Designing a minibinder for a peptidyl-prolyl isomerase

The target is a peptidyl-prolyl cis-trans isomerase from Bacteroidota.

Target sequence: MSGKIEAQKTAGAAFMAENISKPGVKELPGGIQYEVIKEGTGAMPLVSESVKAHYKGTLLDGKEFDNSFKRGQPFTAPLRALIKGWQVALPMMKEGSHWRLWIPSDLAYGDRGAGNDIPGGATLVFEVELLEVVK

Starting binder: QLDPDGIYFELDIEIEDGEPDVYVDPVENPNGKYSPPLALPVEDASKKDKKRLLKLIKELIKEHPESYKESGKIILTEKELIKFFMKLYFQ

Predicted complex (target, then binder):
């Protein structure tokens, strides 16, 4: 059990060490990395606010675990109700932005993981379209 | 019976010697997807205010007595889970 979690963390750390050297990849607090696919022009959310967003989530190997585009509905939630990596990253995004995020497990679902698709220790990849900052 | 288009979470609740431990898992539905990236960091709340976490858990159990009694698990909708987190973090 813990050996599988440590393998996930080790693979994630190795990936992130290489990924930061790619053109356009930048770092945020907590070891989050990001890449701007489209820069928006609107307001940036406060962590105390809600956001409306579309997103796609995958593991580092590309296996998709969620995709709001396929459901045809963006979601709206308070930032405080979202994983810590989103609470750090989304306040840096302007409304209308589309970013790619690489989020270490301790800012995502940690050692427990989530459901059948996110193992413990997993680094997650998100594409996030910030559609609206909701007060 | 769950709505096949609905988004649900399973709260796995364990209380040992008055110490709450809550693990939250998305419920797989016919679309096979997780819910939005909702934070499930009950651990941080339990470190900071165990009394409040335990109170909220007991209220939840009162609302779902048969489910919890059988399995130690409670199924919530996305809205119910967000409300739970808002109570936990924002009082």
């Amino acid at each position: 059990m813990s050996g599988k979690i440590e393998a996930q963390k080790t693979a994630g750390a190795a990936f992130m060490a290489e990924n930061i050297s790619k053109p356009g990849v930048k770092e945020l607090p907590g070891g989050i990395q990001y890449e701007v696919i489209k820069e928006g022009t609107g307001a940036m959310p406060l962590v105390s606010e809600s956001v409306k967003a579309h997103y796609k989530g995958t593991l580092l190997d590309g296996k998709e675990f969620d995709n709001s585009f396929k459901r045809g509905q963006p979601f709206t939630a308070p930032l405080r109700a979202l994983i810590k990596g989103w609470q750090v990253a989304l306040p840096m995004m302007k409304e209308g932005s589309h970013w790619r995020l690489w989020i270490p497990s301790d800012l995502a679902y940690g050692d427990r993981g989530a459901g059948n698709d996110i193992p413990g220790g997993a680094t997650l990849v998100f594409e996030v379209e910030l559609l609206e900052v909701v007060k | 019976q769950l709505d096949p288009d609905g988004i649900y979470f399973e709260l796995d609740i364990e209380i040992e010697d008055g110490e709450p431990d809550v693990y939250v898992d998305p419920v797989e539905n016919p679309n096979g997807k997780y819910s939005p990236p909702l934070a499930l960091p009950v651990e941080d709340a339990s470190k900071k205010d165990k009394k409040r976490l335990l109170k909220l858990i007991k209220e939840l159990i009162k609302e779902h007595p048969e489910s919890y009694k059988e399995s130690g698990k409670i199924i919530l909708t996305e809205k119910e889970l967000i409300k739970f987190f808002m109570k936990l973090y924002f009082q």

All structures and binding outcomes here are computed predictions, not measurements.

Does Gly32→Tyr help or hurt the binder's hold on the target? Neither, according to the prediction. This loop glycine has no steady partner, while tyrosine rests against the target's Arg71. Other contacts come and go with no net benefit, so the starting binder remains the template, the best design so far and the basis for the next candidate.

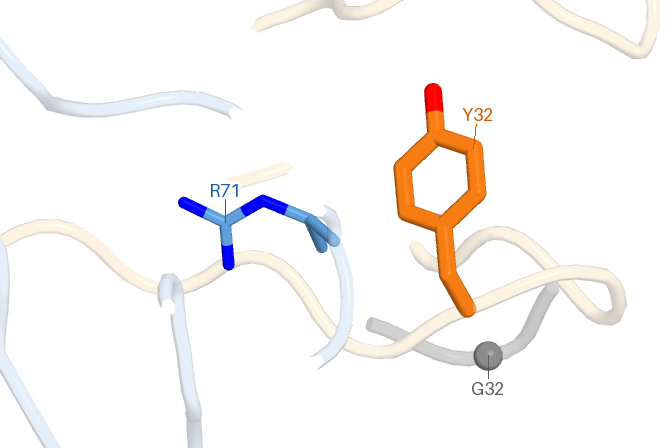
Gly32→Tyr near the target's Arg71, with the old binder overlaid on the new pose, the old side chain in gray, the new one in orange and target residues in blue. Each close-up shows one of several predicted models, with close polar atoms joined by dashes; a bond that most other predictions lack is treated as absent in the text.

Is Pro36→Ile + Asp44→Leu affinity-enhancing, affinity-reducing or neutral? It is predicted to be affinity-reducing. In the template's loop, Pro36 lies against the target's Tyr55 and Phe75, and Asp44 forms a salt bridge with the target's Lys84. The candidate cannot be placed reliably on the target. Losing proline's rigid ring or aspartate's charge could each be responsible.

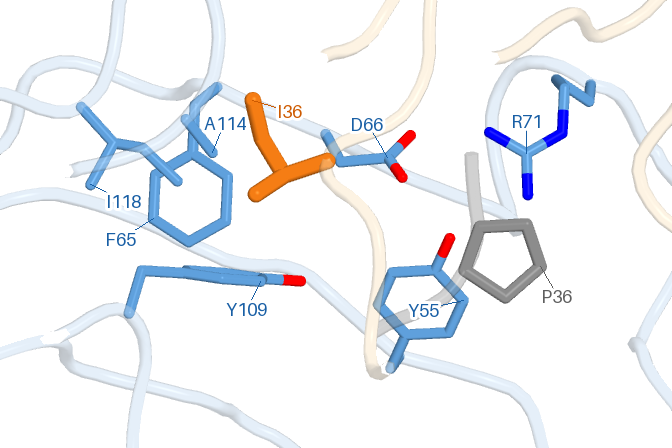
Pro36→Ile overlaid on the template's pose, near the target's Tyr55, Phe65 and Tyr109.

What does Met86→Ser do to affinity? It has no discernible predicted effect. Met86, in the binder's third helix, leans on the target's Pro78, which the shorter serine only grazes. New packing elsewhere, including binder Tyr89 against target Arg80, may compensate. The template keeps its methionine.

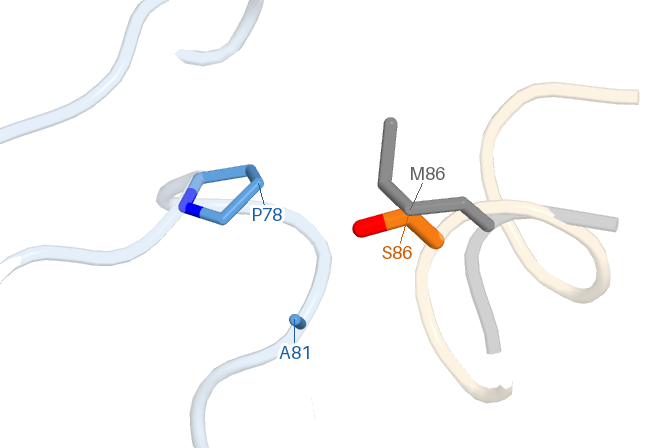
Met86→Ser beside the target's Pro78 and Ala81.

Does Tyr34→Asn help or hurt binding? It is predicted to hurt. This loop tyrosine covers the target's Phe65 and Asp66, and with asparagine the binder's placement becomes uncertain. A small polar amide probably cannot replace the ring's broad packing surface.

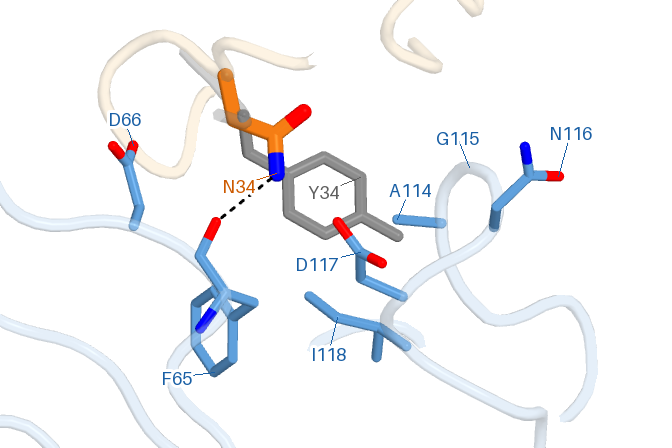
Tyr34→Asn near the target's Phe65, Asp66 and Asp117.

Does Tyr23→Met + Asp25→Ser enhance affinity, reduce it or leave it alone? It reduces predicted affinity. On the binder's second strand, Tyr23 lies against the target's Arg112 and hydrogen bonds to its Gly113 backbone, while Asp25 bonds to the backbone of target Gly115. No dependable binding arrangement emerges for the candidate. Methionine lacks the hydroxyl and serine has less reach, so either substitution could matter.

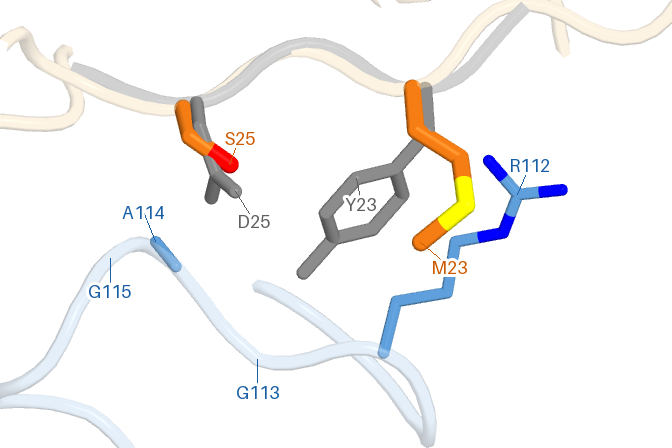
Tyr23→Met + Asp25→Ser overlaid on the template's pose, beside the target's Arg112, Gly113 and Gly115.

How does Glu28→Arg affect affinity? Predicted affinity decreases. The binder's loop holds Glu28 near the target's Asp117, which is also negative, so reversing the charge looks attractive. Yet the candidate has no well-defined position on the target, and the contacts do not explain why.

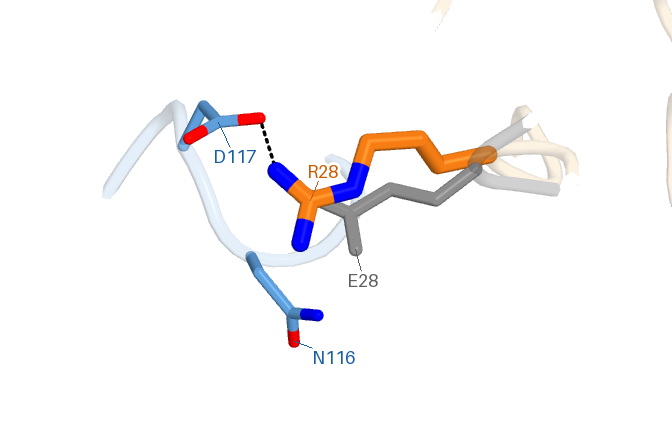
Glu28→Arg near the target's Asn116 and Asp117.

Does Lys33→Glu + Tyr34→Leu help or hurt? It hurts modelled binding. In the template's loop, Lys33 only brushes the target's Phe65, Asp66 and Arg71, while Tyr34 packs against the first two. The candidate's docking is uncertain. That fits a need for the ring at position 34, although the charge reversal may contribute.

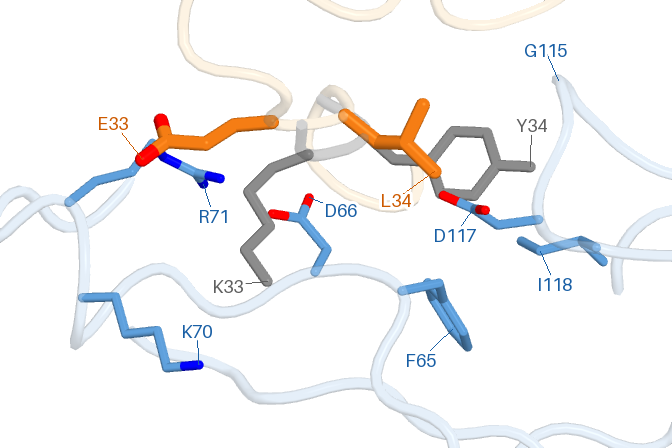
Lys33→Glu + Tyr34→Leu near the target's Phe65, Asp66 and Arg71.

Is Leu38→Tyr affinity-enhancing, affinity-reducing or neutral? It is predicted to be strongly affinity-enhancing. The loop leucine touches the target's Ala81 and makes a backbone hydrogen bond to its Tyr109. Tyrosine spreads across the target's Ala77, Ala81 and Leu82, suggesting that a flat ring covers this hydrophobic patch more fully. Elsewhere, binder Asp12 gains a salt bridge to target Arg112, and binder Lys33 engages target Phe65 and Arg71, though some other loop packing is lost. This candidate becomes the template.

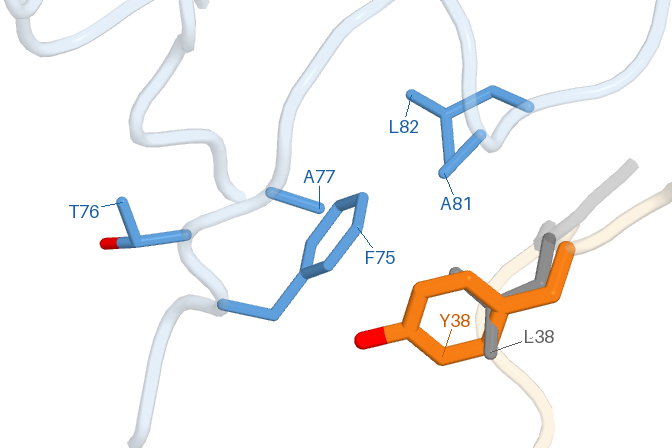
Leu38→Tyr beside the target's Ala77, Ala81 and Leu82.

What does Tyr34→Asn do to affinity on this new template? Predicted affinity decreases sharply. The binder's Tyr34 now rests on the target's Arg71, and asparagine again leaves the complex without a reliable arrangement. The ring seems important even though its partner has changed.

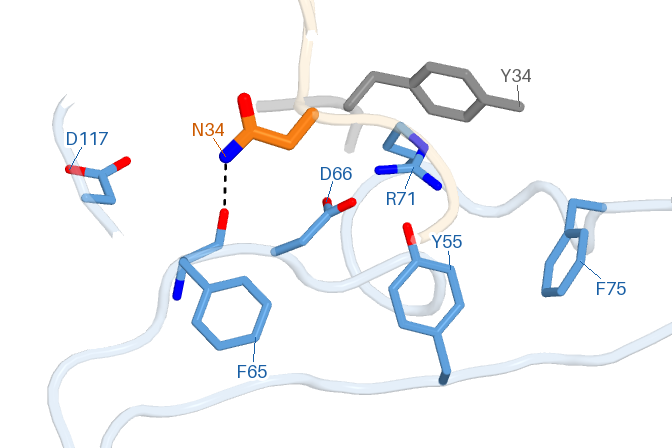
Tyr34→Asn near the target's Phe65, Arg71 and Phe75.

Does Ser35→Thr + Tyr38→Leu help or hurt binding? It is predicted to hurt badly. Ser35 ties the binder's loop to the target's Phe65 backbone and Asp66 through hydrogen bonds. Threonine bonds to them only through its own backbone and adds packing against target Ile118. Leucine trades the tyrosine's hydrophobic patch for the target's Phe75 and a backbone bond to its Tyr109. Undoing the earlier gain probably explains much of the drop, but threonine's share is unknown.

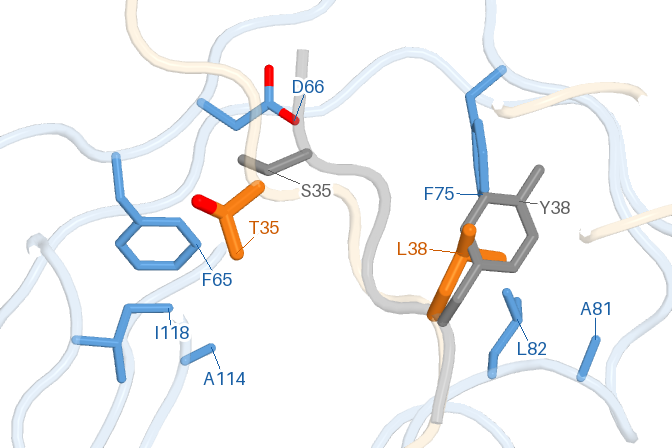
Ser35→Thr + Tyr38→Leu near the target's Phe65, Asp66, Phe75 and Leu82.

Does Tyr23→Asp count as affinity-enhancing, affinity-reducing or neutral? It is strongly affinity-reducing in the prediction. The strand tyrosine packs against the target's Arg112, and aspartate forms a salt bridge with it instead. The binder's Asp21 also pairs with that arginine, but its Asp12 and Asp25 lose their bridges. Another acid may simply compete for the same charge while sacrificing the ring's packing.

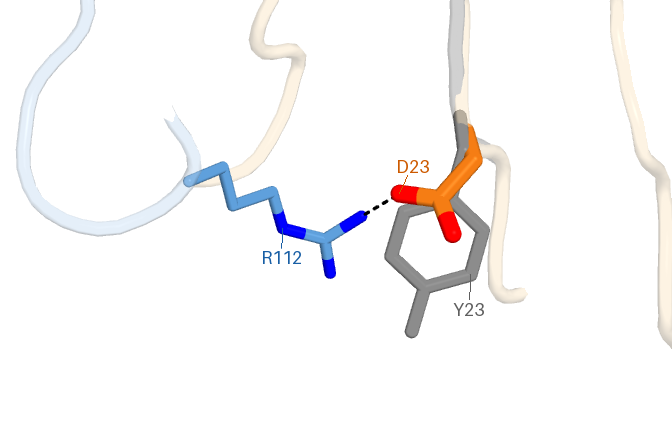
Tyr23→Asp beside the target's Arg112, with the old binder overlaid on the new pose.

What is the effect of Glu28→Tyr on affinity? Computed affinity falls steeply. In this template, Glu28 hydrogen bonds to the target's Asn116, which tyrosine hardly reaches. Binder Asp25 also lets go of target Gly115, and binder Lys33 of target Phe65. With arginine and tyrosine both faring poorly, glutamate may help seat this part of the loop.

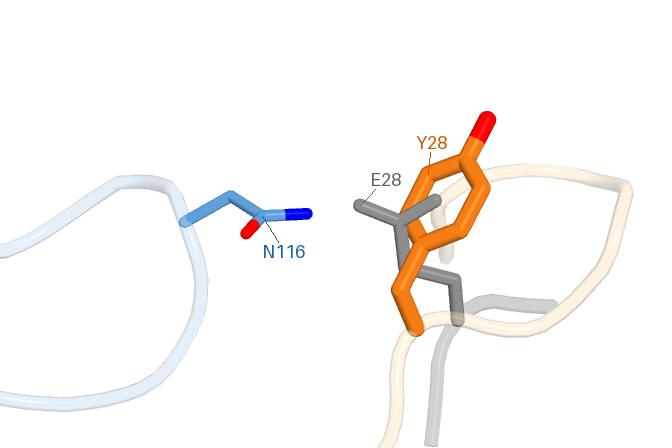
Glu28→Tyr beside the target's Asn116.

Does Asp25→Glu help or hurt? It hurts predicted binding. From the second strand, Asp25 bridges to the target's Arg112 and nestles against its Gly115, hydrogen bonding to the backbone. Glutamate retains only a glancing contact with that glycine. Since the charge is unchanged, the extra methylene probably spoils a close geometric fit.

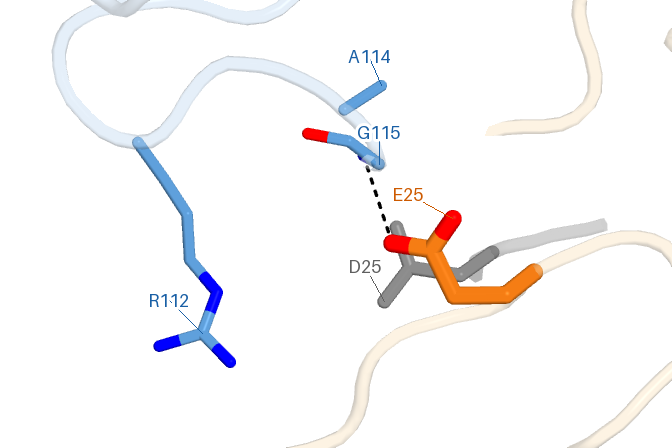
Asp25→Glu near the target's Arg112, Ala114 and Gly115.

Is Ser35→Trp affinity-enhancing, affinity-reducing or neutral? It is modelled as affinity-reducing. Tryptophan keeps the backbone bond to the target's Asp66 and lies across its Asp66, Ala114, Gly115, Asp117 and Ile118. However, serine's side-chain hydrogen bonds disappear, and binder Pro36 leaves target Tyr55. The added surface apparently cannot repay the loss of a small, well-placed hydroxyl.

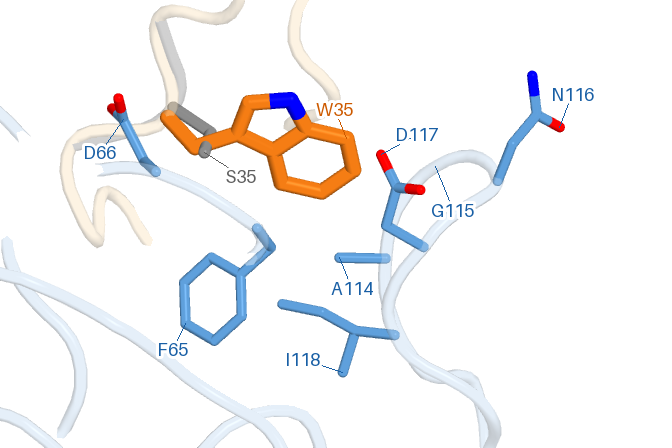
Ser35→Trp among the target's Phe65, Asp66, Ala114 and Ile118.

How does Asp49→Glu + Phe90→Tyr affect affinity? Predicted affinity increases. In the binder's first helix, Asp49 has no lasting target contact, whereas the longer glutamate reaches the target's Arg80 to form a salt bridge. In the third helix, Tyr90 preserves phenylalanine's packing against target Ser48 and adds a hydrogen bond to that residue's backbone. Either or both could supply the gain, and both enter the template.

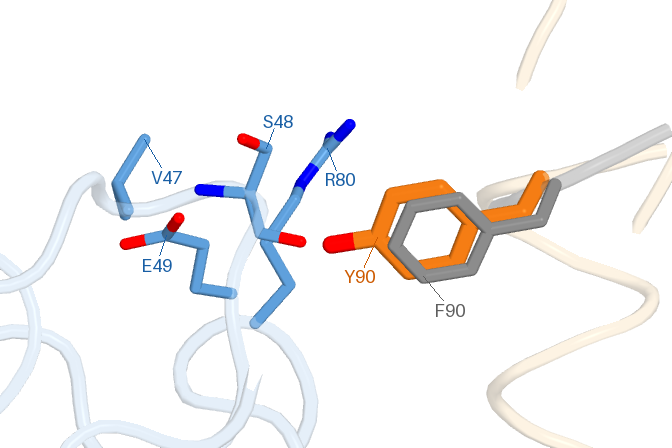
Phe90→Tyr near the target's Val47, Ser48 and Arg80.

Does Pro37→Trp help or hurt binding? It is predicted to hurt greatly. This loop proline sits in a hydrophobic pocket formed by the target's Ile83, Trp86 and Phe126, with a backbone-to-backbone hydrogen bond to Ile83. Tryptophan gives these up and settles against the target's Phe65, Asp66, Tyr109, Ala114 and Ile118. It is probably too large for the pocket, and even its new hydrogen bonds do not appear to compensate.

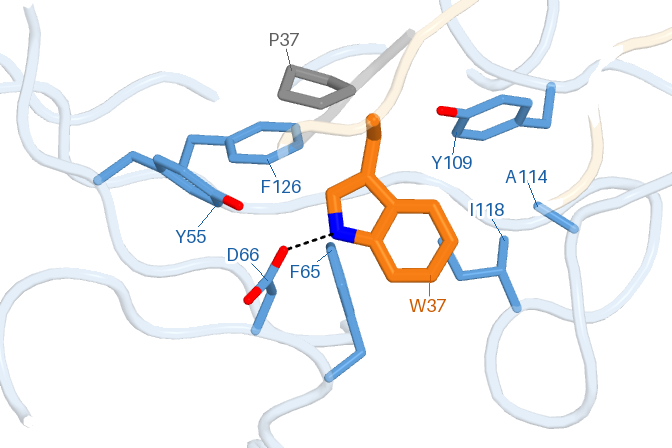
Pro37→Trp among the target's Phe65, Asp66, Tyr109 and Phe126.

Does Pro41→Asn enhance affinity, reduce it or leave it unchanged? It enhances predicted affinity. Both loop residues rest against the target's Lys84, but asparagine also hydrogen bonds to the backbone of target Leu82, something proline's side chain cannot do. That bond plausibly outweighs the lost contact between binder Tyr38 and target Ala81. The substitution is kept.

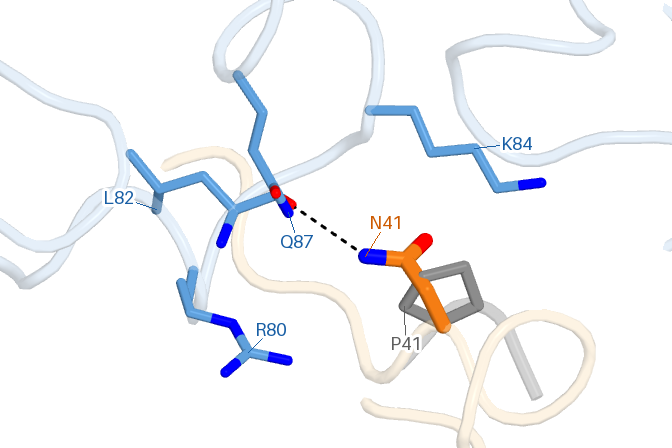
Pro41→Asn beside the target's Leu82 and Lys84.

The best design overall carries Leu38→Tyr + Pro41→Asn + Asp49→Glu + Phe90→Tyr. It has a confidently modelled interface and is predicted to bind far better than the starting binder.

Final binder: QLDPDGIYFELDIEIEDGEPDVYVDPVENPNGKYSPPYALNVEDASKKEKKRLLKLIKELIKEHPESYKESGKIILTEKELIKFFMKLYYQ

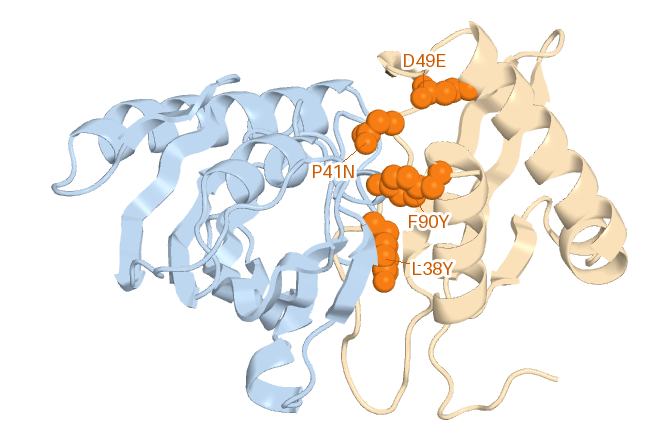
The final complex, with the target in pale blue, the binder in pale orange and side chains that differ from the start as orange spheres.

For this target, the predictions favor a binder built around a closely fitted loop. A compact proline at position 37 fills the pocket lined by the target's Ile83, Trp86 and Phe126, and tyrosine at 38 covers the target's Ala77 and Leu82. Position 34 favors tyrosine's ring, and 35 a small, hydrogen-bonding serine. Proline at 36 meets the target's Tyr55 and Phe75, though its contribution is never isolated.

Around that loop, the predictions favor tyrosine at 23 and a short aspartate at 25 beside the target's Arg112, glutamate at 28 beside its Asn116, and asparagine at 41 to reach its Leu82 backbone. Glutamate at 49 and tyrosine at 90 are favored as a pair, adding polar contacts from the helices. The predictions argue against bulky residues at 35 or 37, small polar replacements for the rings at 23 or 34, a longer acid at 25, and arginine or tyrosine at 28. New contacts seem most useful when they leave the existing anchors in place.